Engineer: The target is a polymer-forming cytoskeletal protein from Clostridium sp.: MENKSDMKISGSGSISSGVYNDIKISGSGGILGDVDCNDIKISGSASCKGEIKANNLKVSGSSSFYKDVEVKEFLKIM

The starting antibody Fv, numbered sequentially along each chain, is: VH: EVKLVESGGDLVKPGGSLKLSCAASGFKFHKLRMSWVRQTPDKRLEWVATIGGVILQSYYPDSVKGRFTISRDNAKNTLYLQIDSLKSEDTAIYFCARLSYRPGENYWGQGTSVTVSS VL: DIVMTQSPATLSVTPGDRVSLSCRASQTVGNELHWYQQKSHESPRLLIKFASTRLSGIPSRFSGSGSGSDFTLSINSVEPEDVGVYYCQNDYDISLTFGGGTKLEIK

Here is the predicted structure of the unmutated complex.
Amino acid sequence: MENKSDMKISGSGSISSGVYNDIKISGSGGILGDVDCNDIKISGSASCKGEIKANNLKVSGSSSFYKDVEVKEFLKIM
Amino acid sequence: EVKLVESGGDLVKPGGSLKLSCAASGFKFHKLRMSWVRQTPDKRLEWVATIGGVILQSYYPDSVKGRFTISRDNAKNTLYLQIDSLKSEDTAIYFCARLSYRPGENYWGQGTSVTVSS
Amino acid sequence: DIVMTQSPATLSVTPGDRVSLSCRASQTVGNELHWYQQKSHESPRLLIKFASTRLSGIPSRFSGSGSGSDFTLSINSVEPEDVGVYYCQNDYDISLTFGGGTKLEIK
């Protein structure tokens, strides 16, 4: 039940739509569609094209958010 | 019932400024990405600004970047559009809009009219 | 910015006619193409989302098709109440651009 994948992008890779455990983006990667996850940390300049649903979200850098963001527990914007 | 009510449109001279307001009710405004769309006299629709709900980033087309500033006051459930250095091509009806394609989240106000004339 | 090109600019039709309105994007928008209707003195109203999904309450004579960069709105039997301007709009890019519109009018 809890065997969701973690995703880590530190270069220019992309994350497909889906349900994940934890997501970390520190380069110029992208999120290509809607994601539902536990924790997400974005510290680079990611292009987030889908809706983001997360329990916890940390954002720094200059990322773009094309759709709505929903945070269930806590949000930190640096 | 969802309502979006724009105000602040006026007749102004080129080079002037205006601040448009949009009073929102009937939904959780603070969580939602909101936009301004204008309709010019030739009936073209032009997106001119978007601001995020949770992450308060703003986006503009190149045609208005630097002159238009979108902002929001979540305590007052109000969306704003500051328009500086007004040009004749800014003459339009300005709509406040929630442009979402998930169920039940596409809403438009009735618009406020801006006329830029010498 | 993604440029949305609609054709024709105007359709003059007789009630009962079958019509097709074209929308072409300057780059792929996947299925993130939406159709609006605007009647005289009203705000735009969403008809079709994601290229082909009709909103609740929209008559079945309206249908959308296409993907990528070429899209069509079809009305299989035009009624007088369908008079207005039809716009396509992309939600693929951060820039939410609209097409120039197709005016539908009765002869």

Analyst: All structures and binding effects here are computed predictions, not laboratory measurements.

Engineer: Is light serine 52 to threonine an improvement or a regression?

Analyst: A predicted improvement. Neither side chain at this CDR-L2 position keeps contact with the target, so the contacts don't explain it. This variant becomes the template, the best design so far, on which further substitutions are made and judged.

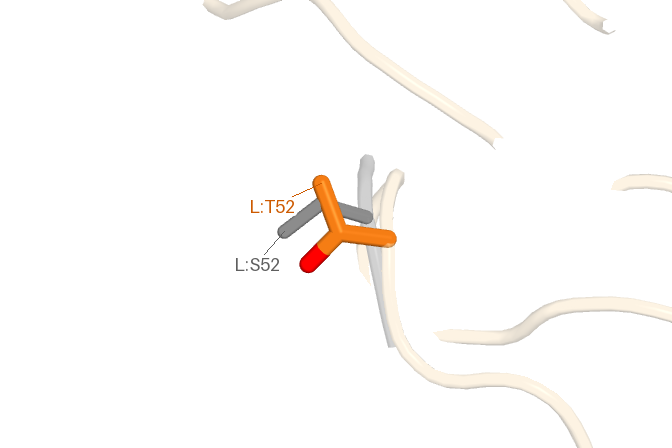
Light serine 52 to threonine, old side chain gray and new orange, with no target residue (otherwise blue) near enough to draw. The close-ups each come from a single predicted structure, whose polar contacts are dashed; only those that persist from model to model count as bonds in the text.

Engineer: What happens to affinity with heavy lysine 31 to glycine?

Analyst: Predicted affinity falls. Either CDR-H1 residue only grazes target Asp68 and Val69, so the cost may be indirect: heavy Ile55 stops packing against target Val69, and heavy Arg102 against target Glu51.

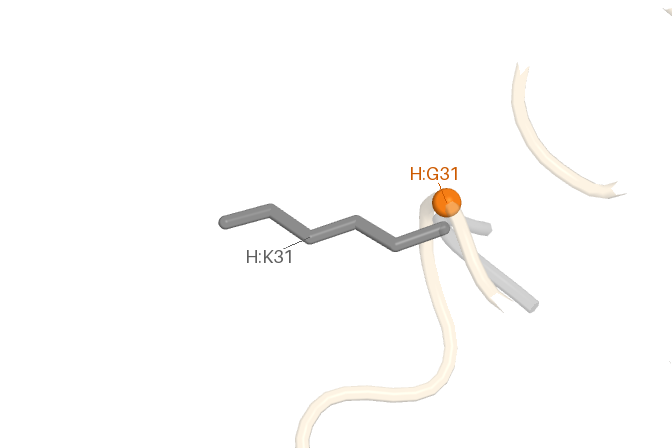
Heavy lysine 31 to glycine, with no target residue near enough to draw.

Engineer: Is heavy isoleucine 55 to phenylalanine, with heavy glutamine 57 to serine, a gain or a loss?

Analyst: Seemingly a large loss, as modelled. In the template's CDR-H2, Ile55 nestles against target Leu57, Phe65, Val69 and Ile77, while heavy Gln57 hydrogen-bonds to target Ser63's backbone. The variant cannot be placed reliably, so its contacts are unknown.

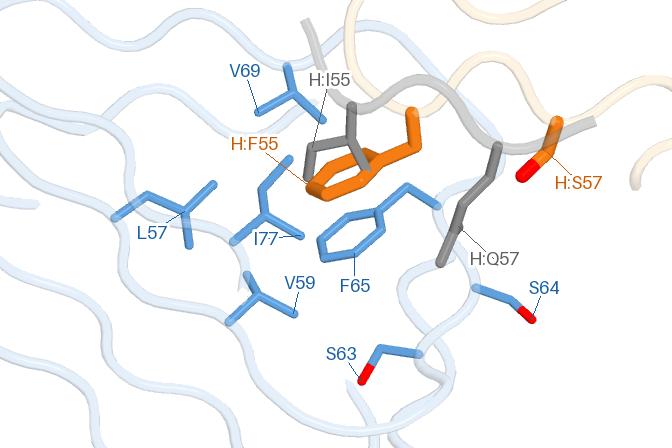
Heavy isoleucine 55 to phenylalanine and glutamine 57 to serine, beside target Ser63, Phe65 and Ile77.

Engineer: Do heavy glycine 52 to isoleucine and heavy valine 54 to glutamine improve on the template?

Analyst: They are a predicted improvement, and both carry forward. Heavy Ile52 reaches target Phe65 and Val69, where glycine had no lasting contact. Heavy Gln54 trades valine's contacts with target Val69 and Leu75 for packing and a backbone hydrogen bond at target Val71. Heavy Lys31 also gains a salt bridge to target Glu70. Either substitution could be responsible.

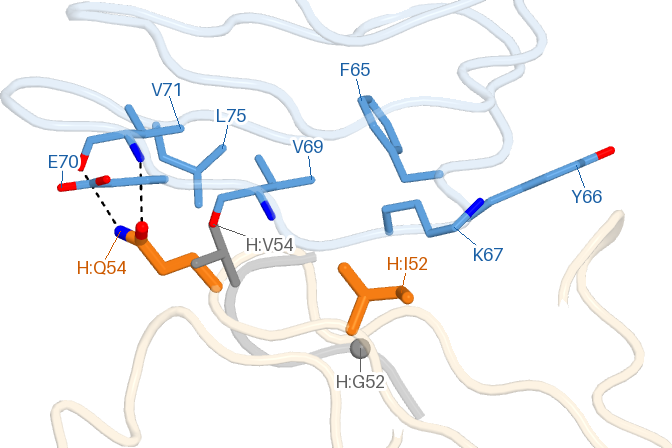
Heavy glycine 52 to isoleucine and valine 54 to glutamine, beside target Phe65, Val69 and Val71.

Engineer: How does affinity respond to light glutamate 32 to tyrosine plus light aspartate 93 to leucine?

Analyst: It is expected to fall. Light Leu93 rests against target Lys49 and Tyr66, where aspartate only brushed Tyr66, but light Tyr32 loses glutamate's salt bridge to target Lys67. The added packing may not repay removing two negative charges near lysines.

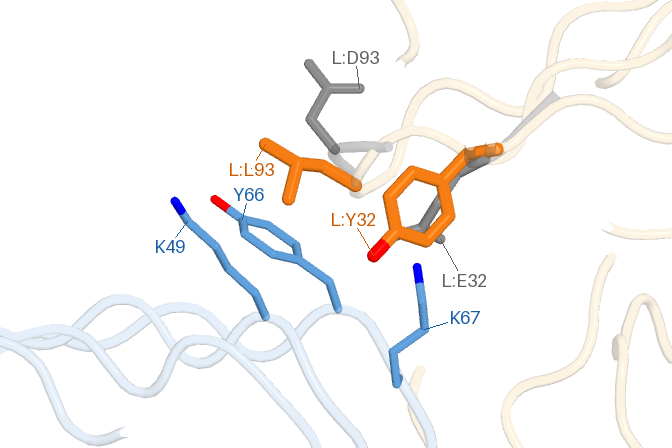
Light glutamate 32 to tyrosine and aspartate 93 to leucine, beside target Lys49, Tyr66 and Lys67.

Engineer: Is heavy lysine 31 to leucine, with heavy glutamine 54 to phenylalanine, a gain or a loss?

Analyst: A predicted loss. Heavy Leu31 still touches target Glu70 but cannot form the salt bridge. Heavy Phe54 lies against target Val71 and Leu75 without glutamine's hydrogen bond. This edge of the site appears to reward polar partners.

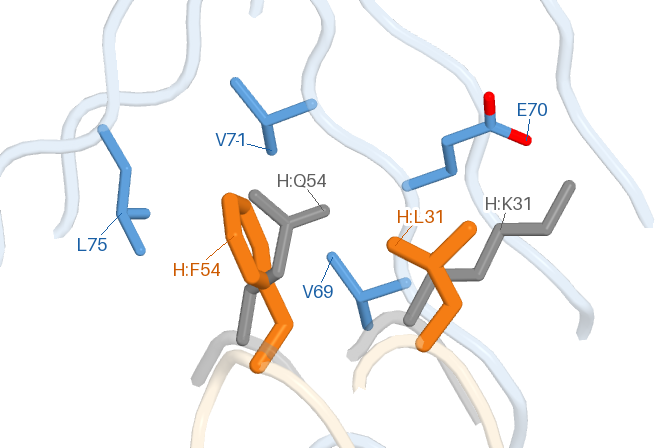
Heavy lysine 31 to leucine and glutamine 54 to phenylalanine, beside target Glu70, Val71 and Leu75.

Engineer: Is heavy arginine 33 to glutamine, with light isoleucine 94 to leucine, an improvement or a regression?

Analyst: A large predicted regression. Heavy Gln33 keeps the main-chain hydrogen bond to target Asp68, but loses arginine's bond to target Tyr66's backbone and its packing against Lys67. Light Leu94 meets target Tyr66 as isoleucine did, which points suspicion at the arginine's removal.

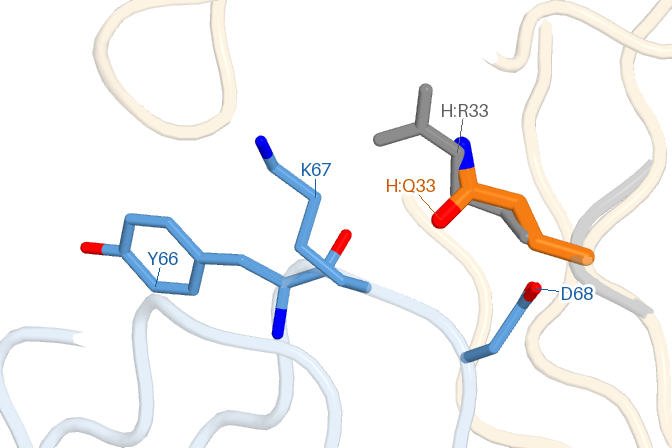
Heavy arginine 33 to glutamine, beside target Tyr66, Lys67 and Asp68.

Engineer: What happens to affinity with heavy isoleucine 55 to tyrosine and light tyrosine 92 to glutamate?

Analyst: Computed affinity falls sharply. Light Glu92 turns a glancing contact into a salt bridge with target Lys49, but heavy Tyr55 loses isoleucine's hold on target Phe65, Val69 and Ile77. The ring may be too bulky for that hydrophobic patch.

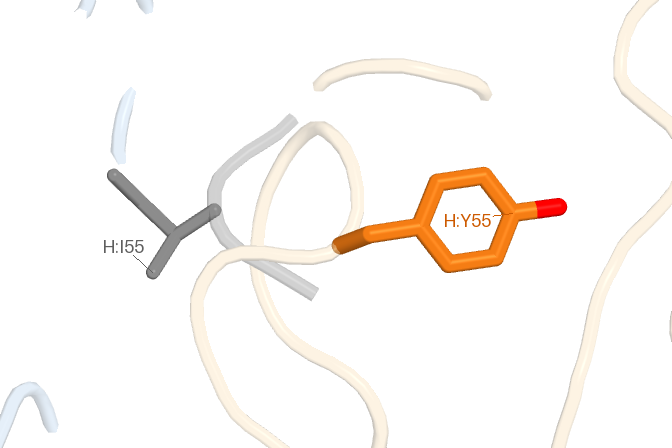
Heavy isoleucine 55 to tyrosine, the old binder overlaid on the new pose, with no target residue near enough to draw.

Engineer: Is heavy isoleucine 55 to lysine alone a gain or a loss?

Analyst: A large predicted loss. Lysine only skims Ile77 of that target patch, and heavy Gln54 lets go of target Val71. This single substitution suggests the position needs a nonpolar side chain, since burying a charge is costly.

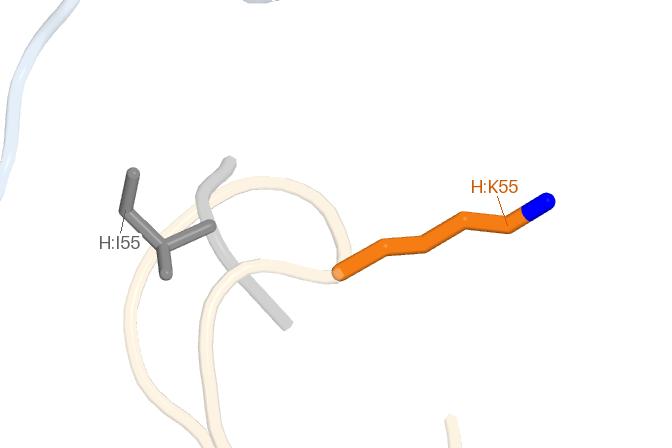
Heavy isoleucine 55 to lysine, the old binder overlaid on the new pose, with no target residue near enough to draw.

Engineer: Do heavy arginine 33 to tyrosine and heavy arginine 102 to lysine improve on the template?

Analyst: They are a large modelled regression. Heavy Tyr33 lies against target Lys67 and Asp68 but lacks the hydrogen bond to Tyr66's backbone. Target Lys67 also switches its salt bridge from light Glu32 to light Asp91. Heavy Lys102 preserves the bridges to target Glu51 and Asp68, making heavy position 33 the likelier cause.

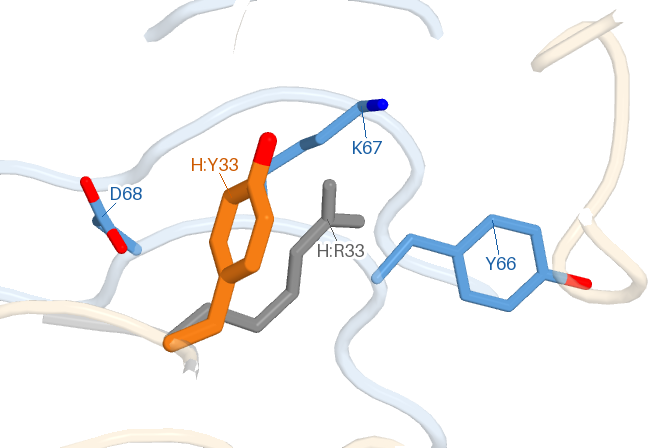
Heavy arginine 33 to tyrosine, beside target Tyr66, Lys67 and Asp68.

Engineer: Where does affinity go with heavy arginine 98 to tyrosine and heavy arginine 102 to asparagine?

Analyst: Down, in the prediction. Both CDR-H3 arginines form salt bridges with target Asp68, and heavy Arg102 with target Glu51 too. Tyrosine instead hydrogen-bonds to target Asp68, and asparagine to target Asp34. Neutral groups probably complement this acidic region less well.

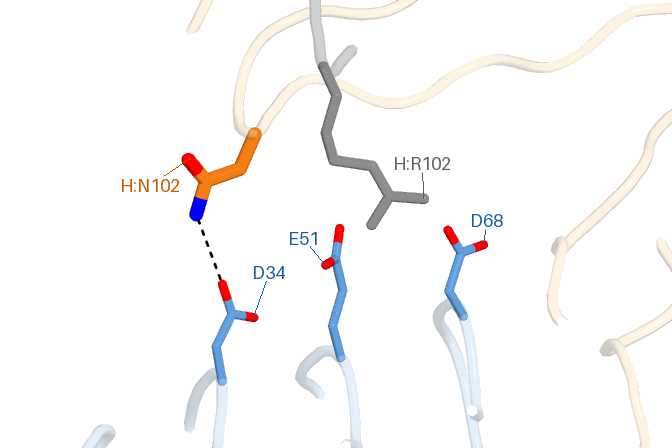
Heavy arginine 102 to asparagine, beside target Asp34, Glu51 and Asp68.

Engineer: Is heavy glutamine 54 to phenylalanine, with heavy arginine 102 to lysine, a gain or a loss?

Analyst: Seemingly a loss, as computed. Heavy Lys102 retains both salt bridges, though not the packing against target Glu51. Heavy Phe54 touches target Glu70 and Leu75 but again forfeits the hydrogen bond to Val71, a plausible cost in both variants carrying it.

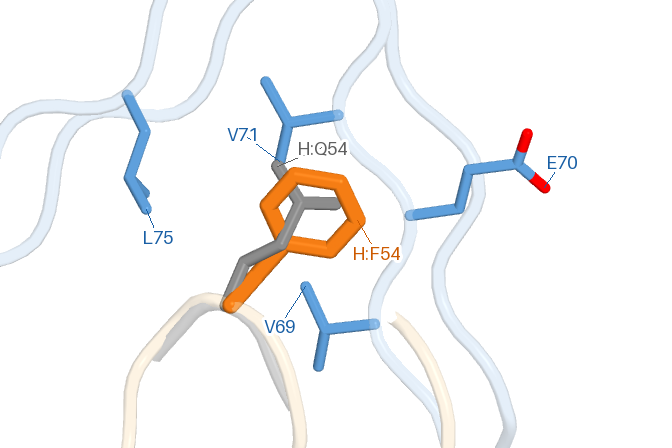
Heavy glutamine 54 to phenylalanine, beside target Glu70, Val71 and Leu75.

Engineer: Is heavy arginine 33 to glycine, with light tyrosine 92 to asparagine, an improvement or a regression?

Analyst: A large predicted regression. Heavy Gly33 keeps only the main-chain bond to target Asp68, abandoning Tyr66 and Lys67. Light Asn92 gives up just faint contacts, so the missing arginine probably matters more.

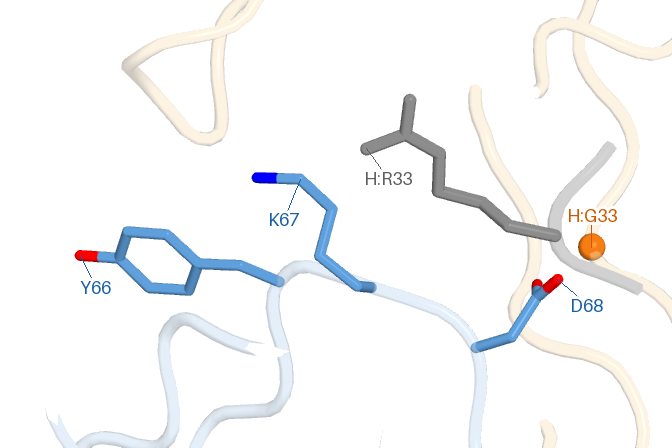
Heavy arginine 33 to glycine, beside target Tyr66, Lys67 and Asp68.

Engineer: What does heavy glutamine 57 to phenylalanine do to affinity?

Analyst: Predicted affinity holds about steady, and the template keeps glutamine. Hydrogen bonds to the backbone of target Ser63 and Phe65 give way to packing against Phe65 and Ile77, while heavy Ile52 loses touch with target Phe65. The exchange appears roughly even.

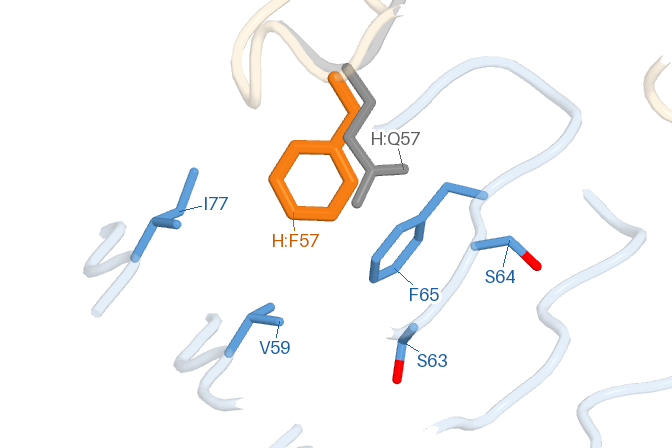
Heavy glutamine 57 to phenylalanine, beside target Ser63, Phe65 and Ile77.

Engineer: Is heavy isoleucine 55 to valine, with light isoleucine 94 to glycine, a gain or a loss?

Analyst: A predicted gain, and both join the template. The smaller valine still covers target Phe65, Val69 and Ile77. Light Gly94 largely releases target Tyr66, which heavy Ile52 and Tyr59 now contact. Less bulk may let the loops settle closer, but neither substitution is tested alone.

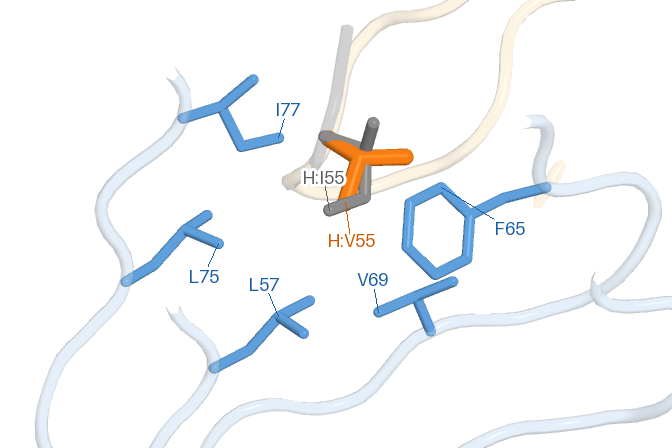
Heavy isoleucine 55 to valine, beside target Phe65, Val69 and Ile77.

Engineer: Do heavy arginine 33 to proline and light glycine 94 to alanine improve on the template?

Analyst: They are a large predicted regression, with no dependable placement to read contacts from. Proline lacks both the side chain that engages target Tyr66 and Lys67 and the backbone NH that may bond to target Asp68.

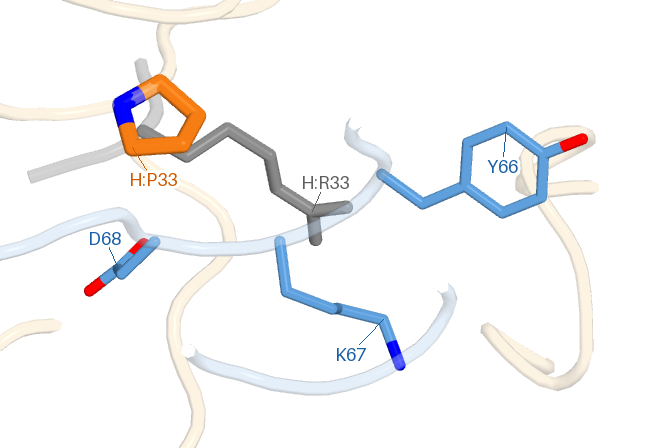
Heavy arginine 33 to proline, beside target Tyr66, Lys67 and Asp68.

Engineer: What happens to affinity with heavy glycine 53 to leucine and heavy arginine 102 to threonine?

Analyst: Modelled affinity falls. Heavy Leu53 finds no stable partner, where glycine grazed target Val69. Heavy Thr102 touches target Glu51 but loses the salt bridges to it and Asp68, again suggesting that positive charge matters here.

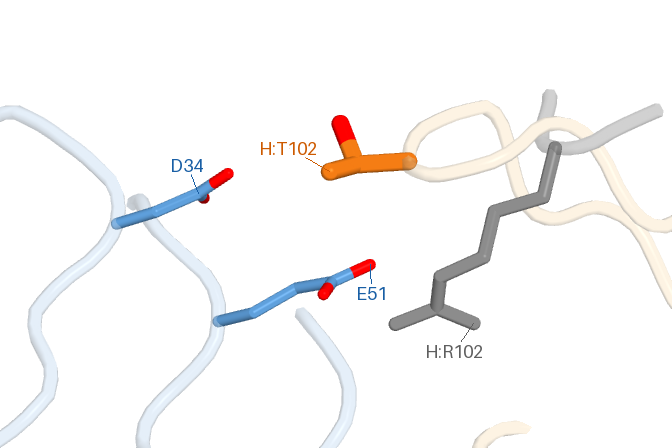
Heavy arginine 102 to threonine, the old binder overlaid on the new pose, beside target Asp34 and Glu51.

Engineer: Which design is best overall?

Analyst: The template carrying light serine 52 to threonine and isoleucine 94 to glycine, plus heavy glycine 52 to isoleucine, valine 54 to glutamine and isoleucine 55 to valine. It is predicted to bind far better than the start, with a confidently modelled interface: VH: EVKLVESGGDLVKPGGSLKLSCAASGFKFHKLRMSWVRQTPDKRLEWVATIIGQVLQSYYPDSVKGRFTISRDNAKNTLYLQIDSLKSEDTAIYFCARLSYRPGENYWGQGTSVTVSS VL: DIVMTQSPATLSVTPGDRVSLSCRASQTVGNELHWYQQKSHESPRLLIKFATTRLSGIPSRFSGSGSGSDFTLSINSVEPEDVGVYYCQNDYDGSLTFGGGTKLEIK

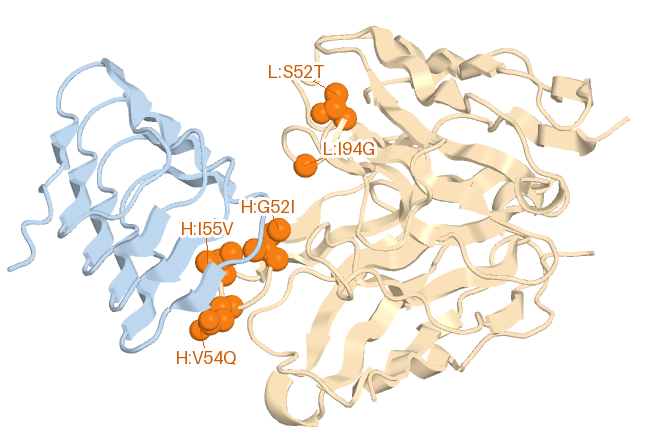
The final complex, target pale blue and binder pale orange, with side chains that differ from the start as orange spheres.

Engineer: What does this target want from a binder?

Analyst: The predictions favor branched aliphatic side chains at heavy 52 and 55, against the hydrophobic patch around target Phe65 and Val69. Around these, heavy Arg33, Gln54 and Tyr59 hydrogen-bond to the target's backbone, while heavy 57 accepts glutamine or phenylalanine.

They also favor matched charges: heavy Lys31, Arg98 and Arg102 facing target Glu70, Asp68 and Glu51, and light Glu32, Asp91 and Asp93 facing target Lys67 and Lys49.

Much of the evidence comes from paired substitutions, but it argues against trading these salt bridges for packing, and most strongly against replacing heavy Arg33 or putting an aromatic ring or lysine at heavy 55.